Q: What is the target, and where does the binder sit on it? The binder is a nanobody of 125 residues, and these are the sequences.

Target: MSARVAPHIILTPLPLGGAIMMDKLTLGTAELGEAEMTLLRSILEGAERPQGELVEQMRHIGWLIVEGND

Starting nanobody: EVQLLESGGGLVQPGGSLRLSCAASGRTLSGMNVGWFRQAPGKGREFVATIPGSGGITYYGDSVKGRFTISRDNSKNTAYLQMNSLRAEDTAVYYCAAAERLLRLSLLGSRKMYWGQGTQVTVSS

Backbone model:
């Protein structure tokens, strides 16, 4: 399995840790804490499997694309 | 419920400037994400800019970055789009939009967007 952020989403890492995600289609925003951003980064880099509550929430709203071919 | 009314559109020469306003009524824009979209004839709606209700970071579409500035004045319940160095390709109907800022990801798919009726911007010599 692999994962990537959907093309209409901007992921902005924050200087003190964490990140902001912004949806260009809906104006939706969400703030990720340090732990959430660390997990997301490791998933995007392929170091962790794309699973768990955060992943399921992001998949549900179309912010994360998970590919089941790996 | 919020109602949005855009103003400030018009005819301007290339290289000119316009400032669009988006006045809200019915409820405060405070805490809402506010943005501008535009639609040129025969094209789909394009994201222009947004200023989140939580403040801080503003976002711009690639075609307007460096030329347009979004801002808000919560005391006047109004958002603004300052458009500088205008080009013919900026010709479009500009729409203000607002959406509630939600605290949890699981709620984002159910929130309502509010739209203004649009203001025409024409850039022509």
């Amino acid at each position: 399995m692999s994962a990537r952020v959907a093309p209409h989403i901007i992921l902005t890492p924050l200087p003190l840790g964490g990140a902001i995600m912004m949806d260009k289609l809906t104006l939706g925003t969400a703030e990720l804490g340090e732990a959430e951003m660390t997990l997301l980064r490791s998933i995007l880099e392929g170091a962790e499997r794309p699973q768990g509550e955060l992943v399921e929430q992001m998949r549900h709203i179309g912010w994360l694309i998970v590919e089941g071919n790996d | 419920e919020v109602q949005l009314l855009e103003s400030g559109g018009g005819l301007v020469q290339p290289g000119g400037s316009l400032r669009l306003s988006c006045a809200a009524s019915g409820r405060t824009l405070s805490g809402m994400n506010v943005g501008w979209f535009r639609q040129a004839p025969g094209k789909g709606r394009e994201f222009v800019a947004t200023i989140p209700g939580s403040g801080g970071i503003t976002y711009y579409g690639d075609s307007v970055k460096g030329r347009f500035t979004i801002s808000r004045d919560n005391s006047k319940n109004t958002a603004y789009l300052q458009m500088n160095s205008l080009r013919a390709e900026d010709t479009a109907v500009y729409y203000c939009a607002a959406a509630e800022r939600l605290l949890r990801l699981s709620l984002l798919g159910s929130r309502k967007m509010y739209w203004g009726q649009g203001t025409q911007v024409t850039v022509s010599s």

A: The target is actinodefensin-associated protein B from Streptosporangiaceae, possibly just one domain of it. The site spans strands (I10, T12, L14, I20, M22, L27 to A30), loops (K24 to T26, W63) and helical residues (L54, Q57, M58, I61). All structures and binding outcomes here are computed, not measured. Numbering runs sequentially along each chain, without an antibody scheme.

Q: The first step is N33D, in the nanobody's CDR1. What happens?

A: It is predicted to be harmless. N33 hydrogen-bonds to target T29 and the backbone of L27, whereas aspartate only grazes L27. The contacts don't explain why losing these bonds costs nothing evident. The starting sequence remains the working design.

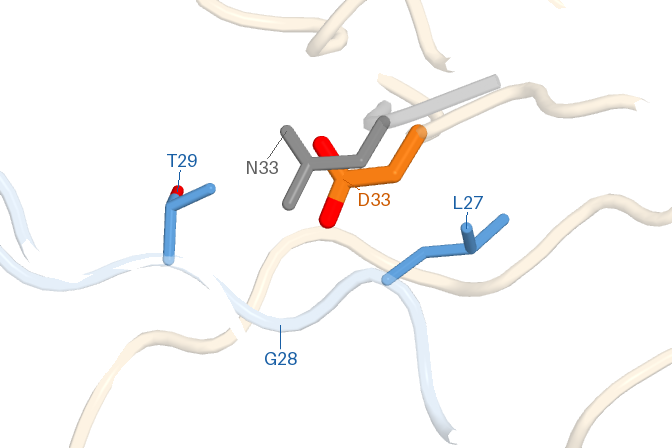
N33D beside target L27, G28 and T29, with the old side chain gray, the new one orange and target residues blue. In every panel, a dashed line is a polar contact in that particular model; the text follows the consensus of the predictions, so the two can differ.

Q: What about A99K, in CDR3?

A: The score is essentially unchanged. Alanine just brushes target T26, while the longer lysine lies against L27 and G28. However, binder F47 loses its contact with L27 and binder R111 its hydrogen bond to the T26 backbone, so gains and losses may cancel. A99 stays.

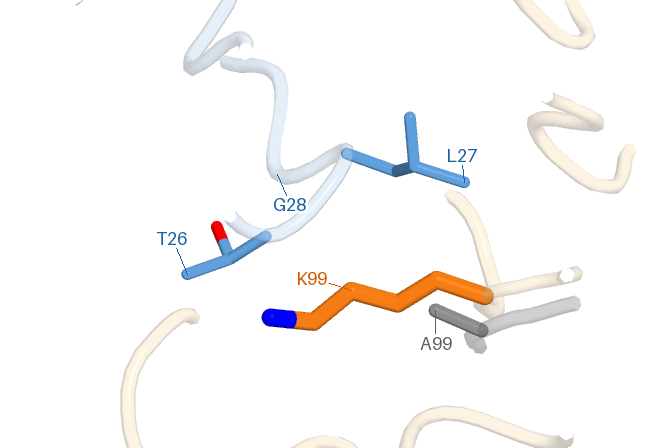
A99K with target T26, L27 and G28.

Q: And L102P, also in CDR3?

A: It outperforms the working design in silico and is carried forward. Leucine only skims target T29, and proline makes no lasting contact, so contacts don't account for the gain. Proline may help by restricting the loop's shape.

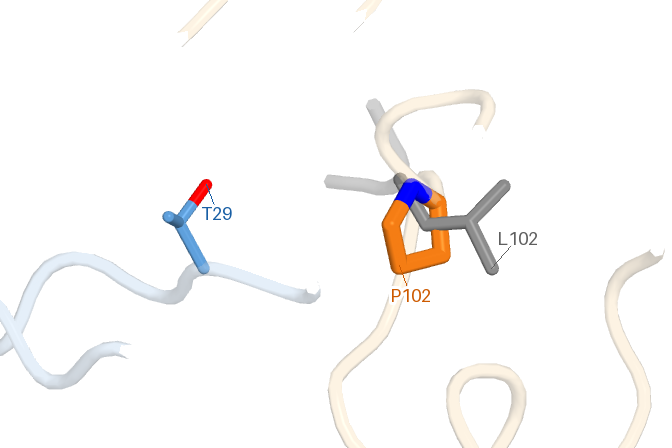
L102P near target T29.

Q: The next step combines G35I in CDR1 with A97Y and R111N in CDR3. How does it fare?

A: It is far inferior by the score and is dropped. Beforehand, G35 and A97 lightly touch target L27, and R111 hydrogen-bonds to the T26 backbone. The variant cannot be placed reliably on the target. Larger side chains might crowd L27, but no substitution can be blamed individually.

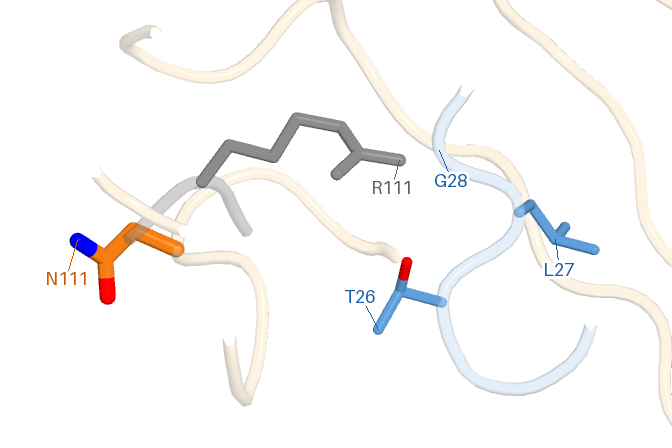
R111N with target T26, L27 and G28, the variant overlaid on the earlier design's pose.

Q: What does L105I do in CDR3?

A: It performs about equally in silico. Leucine rests against target A30, I61 and W63; isoleucine keeps A30 and W63 but trades I61 for Q57 and M58. This largely hydrophobic patch seems to accept either shape. L105 is retained.

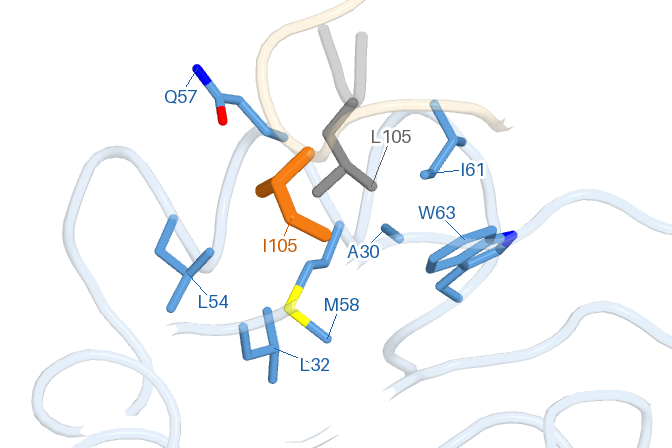
L105I among target residues including A30, Q57, M58, I61 and W63.

Q: Back at binder position 99, what about A99I?

A: This substitution is predicted to be helpful and joins the working design. Alanine's faint contacts with target T26 and L27 give way to real packing against L27, and binder L105 gains target Q57. Lysine also reaches L27, without benefit, so a branched, uncharged side chain probably suits that leucine better.

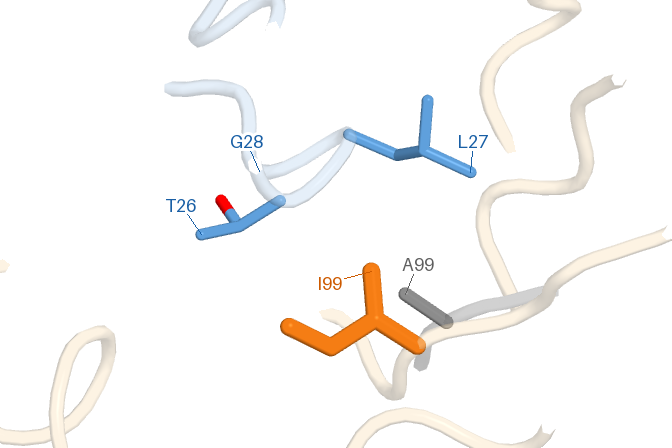
A99I with target T26, L27 and G28.

Q: How about V34K in CDR1 together with T50Y in CDR2?

A: The pair underperforms in silico and is discarded. Position 34 grazes target L27 either way, while tyrosine extends position 50's reach from target M22 to L27 and T29 as well. Binder F37 gains target K24 and binder Y59 gains packing with T12, though L105 loses Q57. More contact is therefore no guarantee. The ring may fit awkwardly, or lysine may disturb a position that normally faces the nanobody's core.

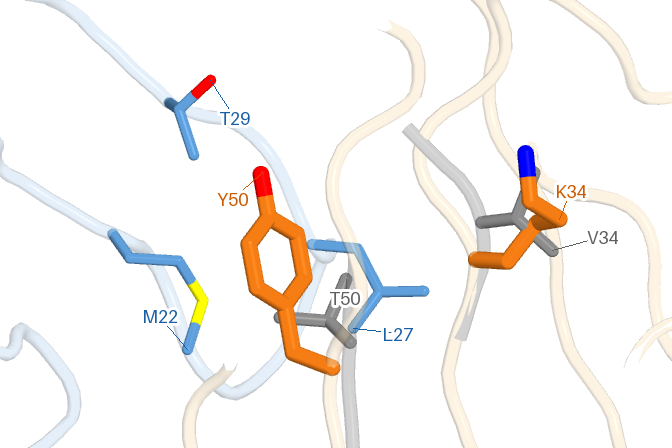
T50Y and V34K with target M22, L27 and T29.

Q: What comes of M113V, in CDR3?

A: The prediction is that it is harmless. Methionine covers target T26 and L27, and the shorter valine only T26. Binder I57 picks up target T12 and binder I99 picks up G28, perhaps compensating. M113 stays.

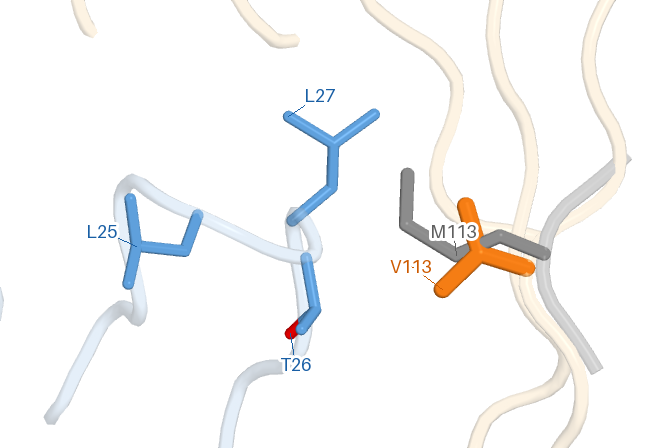
M113V with target L25, T26 and L27.

Q: And P52V in CDR2 with L103S in CDR3?

A: Together they are superior by the score, and both are kept. Valine sits against target T29, which proline only brushes. Binder T50 gains target L27, while M113 loses it. Position 103 has no stable contact before or after. Valine meeting the threonine's methyl group is a plausible cause, but serine's share cannot be separated.

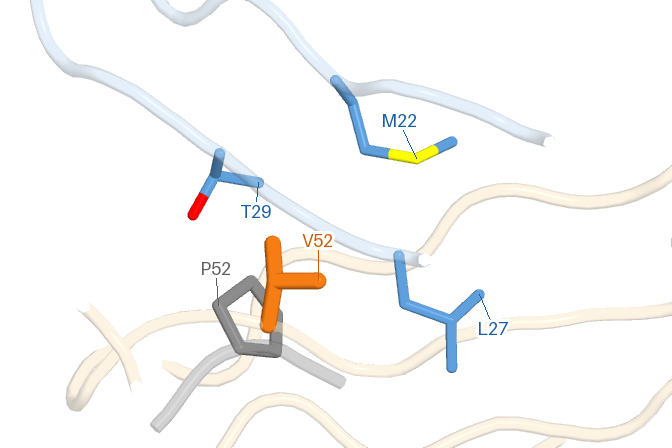
P52V with target M22, L27 and T29.

Q: What happens with S54I in CDR2, plus P102T and G109P in CDR3?

A: The variant outperforms the working design in silico and replaces it. Binder position 54 still makes no consistent contact, and 102 touches target T29 only lightly with either residue. P109 nestles against target I61, which glycine merely skims, while binder L108 loses target G28. Proline could add nonpolar surface and stiffen the loop, though the gain belongs to the three together.

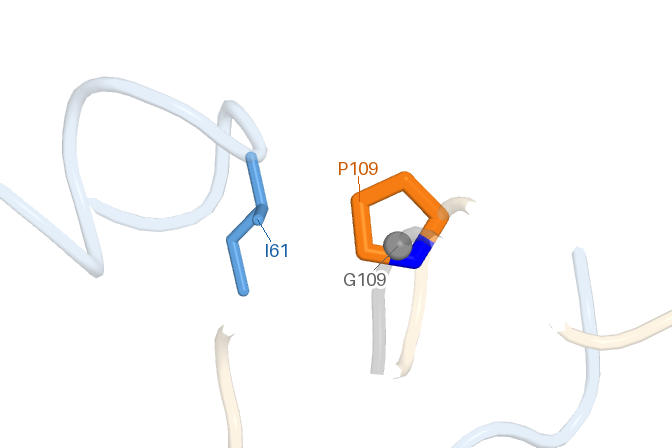
G109P beside target I61.

Q: What about M113I?

A: By the score, it is level with the working design. Both side chains lie against target T26, and binder I99 gains G28. As with valine, this contact seems undemanding about nonpolar shape. Methionine remains.

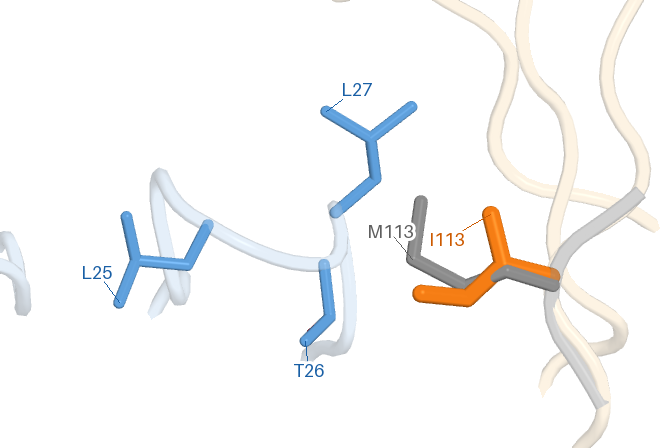
M113I with target L25, T26 and L27.

Q: How does L105I fare in the current working design?

A: It is again predicted to be harmless. Isoleucine keeps target A30 and I61 and exchanges W63 for Q57, apparently an even trade. Leucine stays.

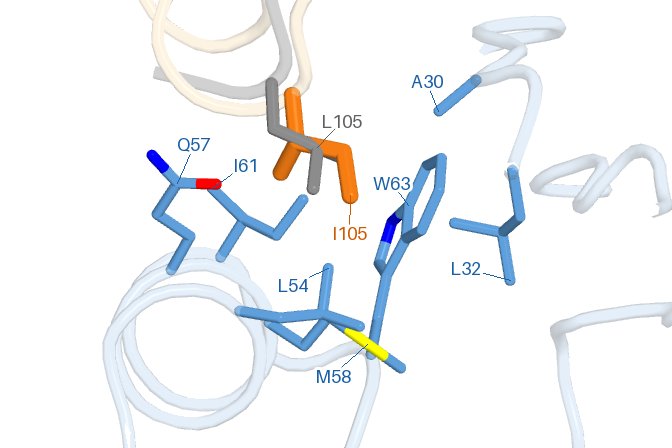
L105I among target residues including A30, Q57, I61 and W63.

Q: And M32F, in CDR1?

A: It makes no appreciable difference in silico and is not adopted. Neither side chain settles against the target, so the ring adds no interface. Binder Y59 loses its packing with target T12 at no evident cost.

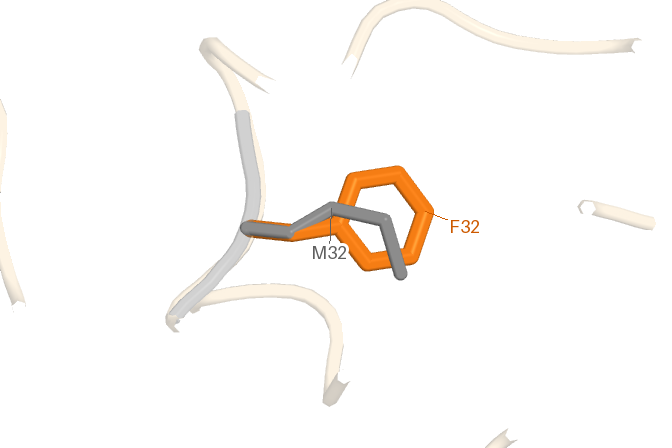
M32F, with no target residue close enough to be drawn.

Q: What does R101L do in CDR3?

A: It is predicted to be harmful, so arginine stays. Both residues only graze target T29, but binder V52 loses its packing there. Arginine may support the neighbouring loops, although its own target contact explains little.

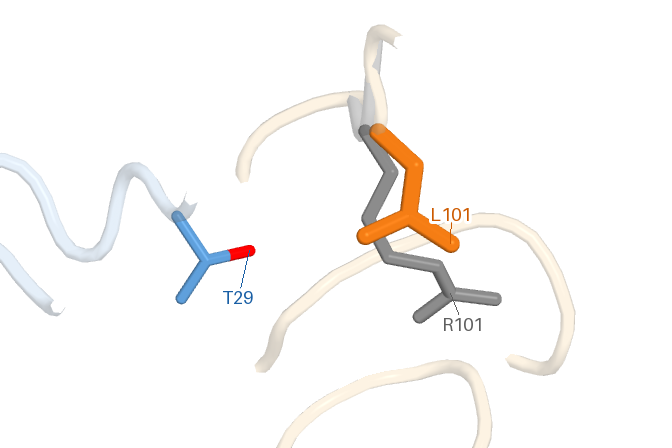
R101L near target T29.

Q: Returning to binder position 33, what about N33S?

A: It underperforms in silico by a wide margin and is rejected. Asparagine's hydrogen bonds to target T29 and the L27 backbone fade to faint contacts, although binder M113 regains L27. Serine may be too short to fill the space. Aspartate also loses those bonds yet is tolerated in the starting design, so side-chain size or the changed surroundings may matter as well as the bonds.

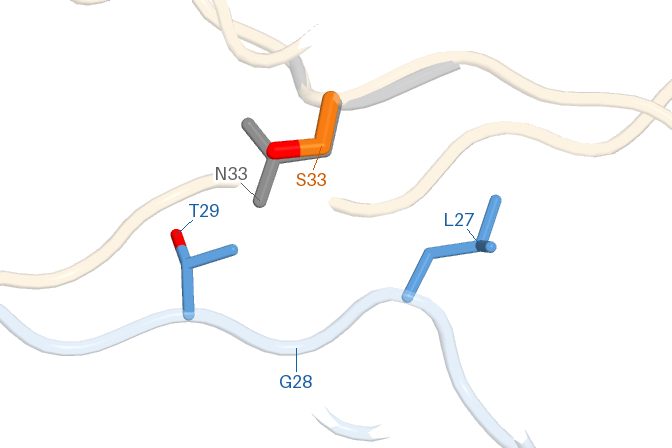
N33S with target L27, G28 and T29.

Q: How does V52M fare in CDR2?

A: The variant is inferior by the score, and valine stays. Methionine keeps target T29 and reaches I20 too, but binder T50 loses L27. The longer, more flexible chain may unsettle the packing next to it.

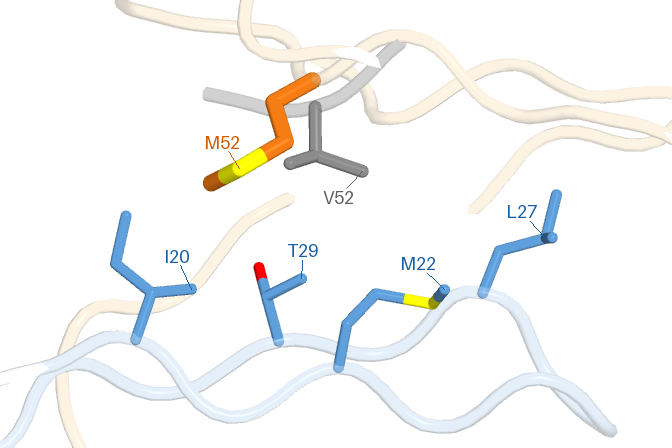
V52M with target I20, M22, L27 and T29.

Q: And G35W, in CDR1?

A: It is predicted to be very harmful and is left out. Glycine sits just within reach of target L27, and with tryptophan no dependable binding arrangement emerges. Like the earlier variant containing G35I, this suggests there is little room for bulk here.

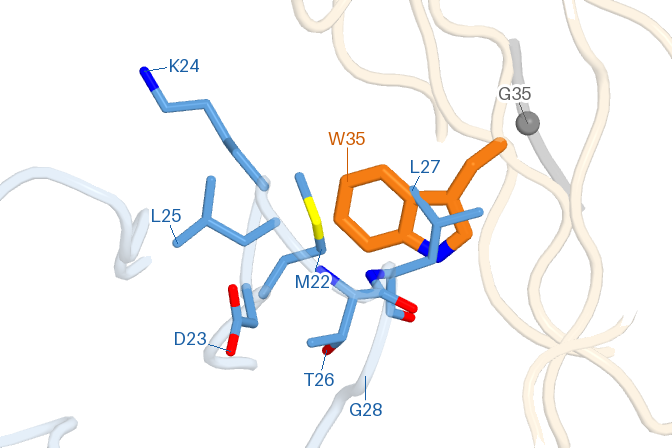
G35W with target M22 through G28, the variant overlaid on the earlier design's pose.

Q: Which design is best overall?

A: The one formed by adding S54I, P102T and G109P. Relative to the start, it carries P52V, S54I, A99I, L102T, L103S and G109P. It is far superior by the score, though its predicted interface has only moderate confidence.

Final nanobody: EVQLLESGGGLVQPGGSLRLSCAASGRTLSGMNVGWFRQAPGKGREFVATIVGIGGITYYGDSVKGRFTISRDNSKNTAYLQMNSLRAEDTAVYYCAAIERTSRLSLLPSRKMYWGQGTQVTVSS

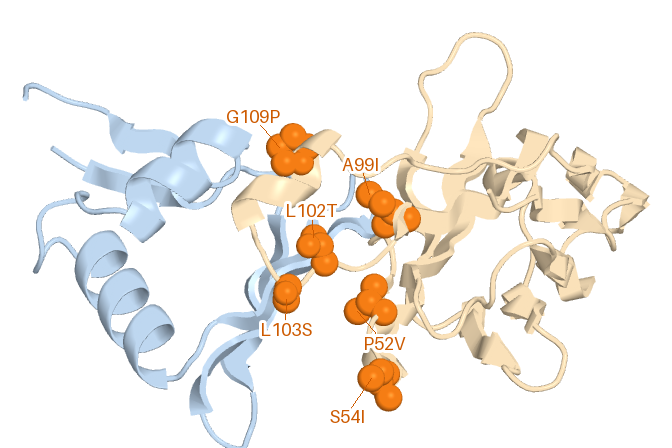
The whole final complex, with the target pale blue, the binder pale orange and side chains that differ from the start as orange spheres.

Q: What does this target want from a binder?

A: The predictions favor a close, mostly nonpolar fit around target L27, supplied by binder F37, F47, T50 and a branched I99. Binder F47, T50 and Y59 cover target M22, and Y59 also hydrogen-bonds to T12. At target T29, they favor a compact valine at binder position 52 and asparagine at 33, which bonds to both T29 and the L27 backbone.

The target's A30, I61 and W63 patch takes nonpolar CDR3 residues: leucine or isoleucine at 105, with L108 and P109 alongside. Against target T26, binder position 113 accepts methionine, valine or isoleucine.

The predictions argue against bulk at binder position 35, serine at 33, methionine at 52, leucine in place of R101, and V34K combined with T50Y. They favor side chains that fit the available space over ones that simply touch more of the target.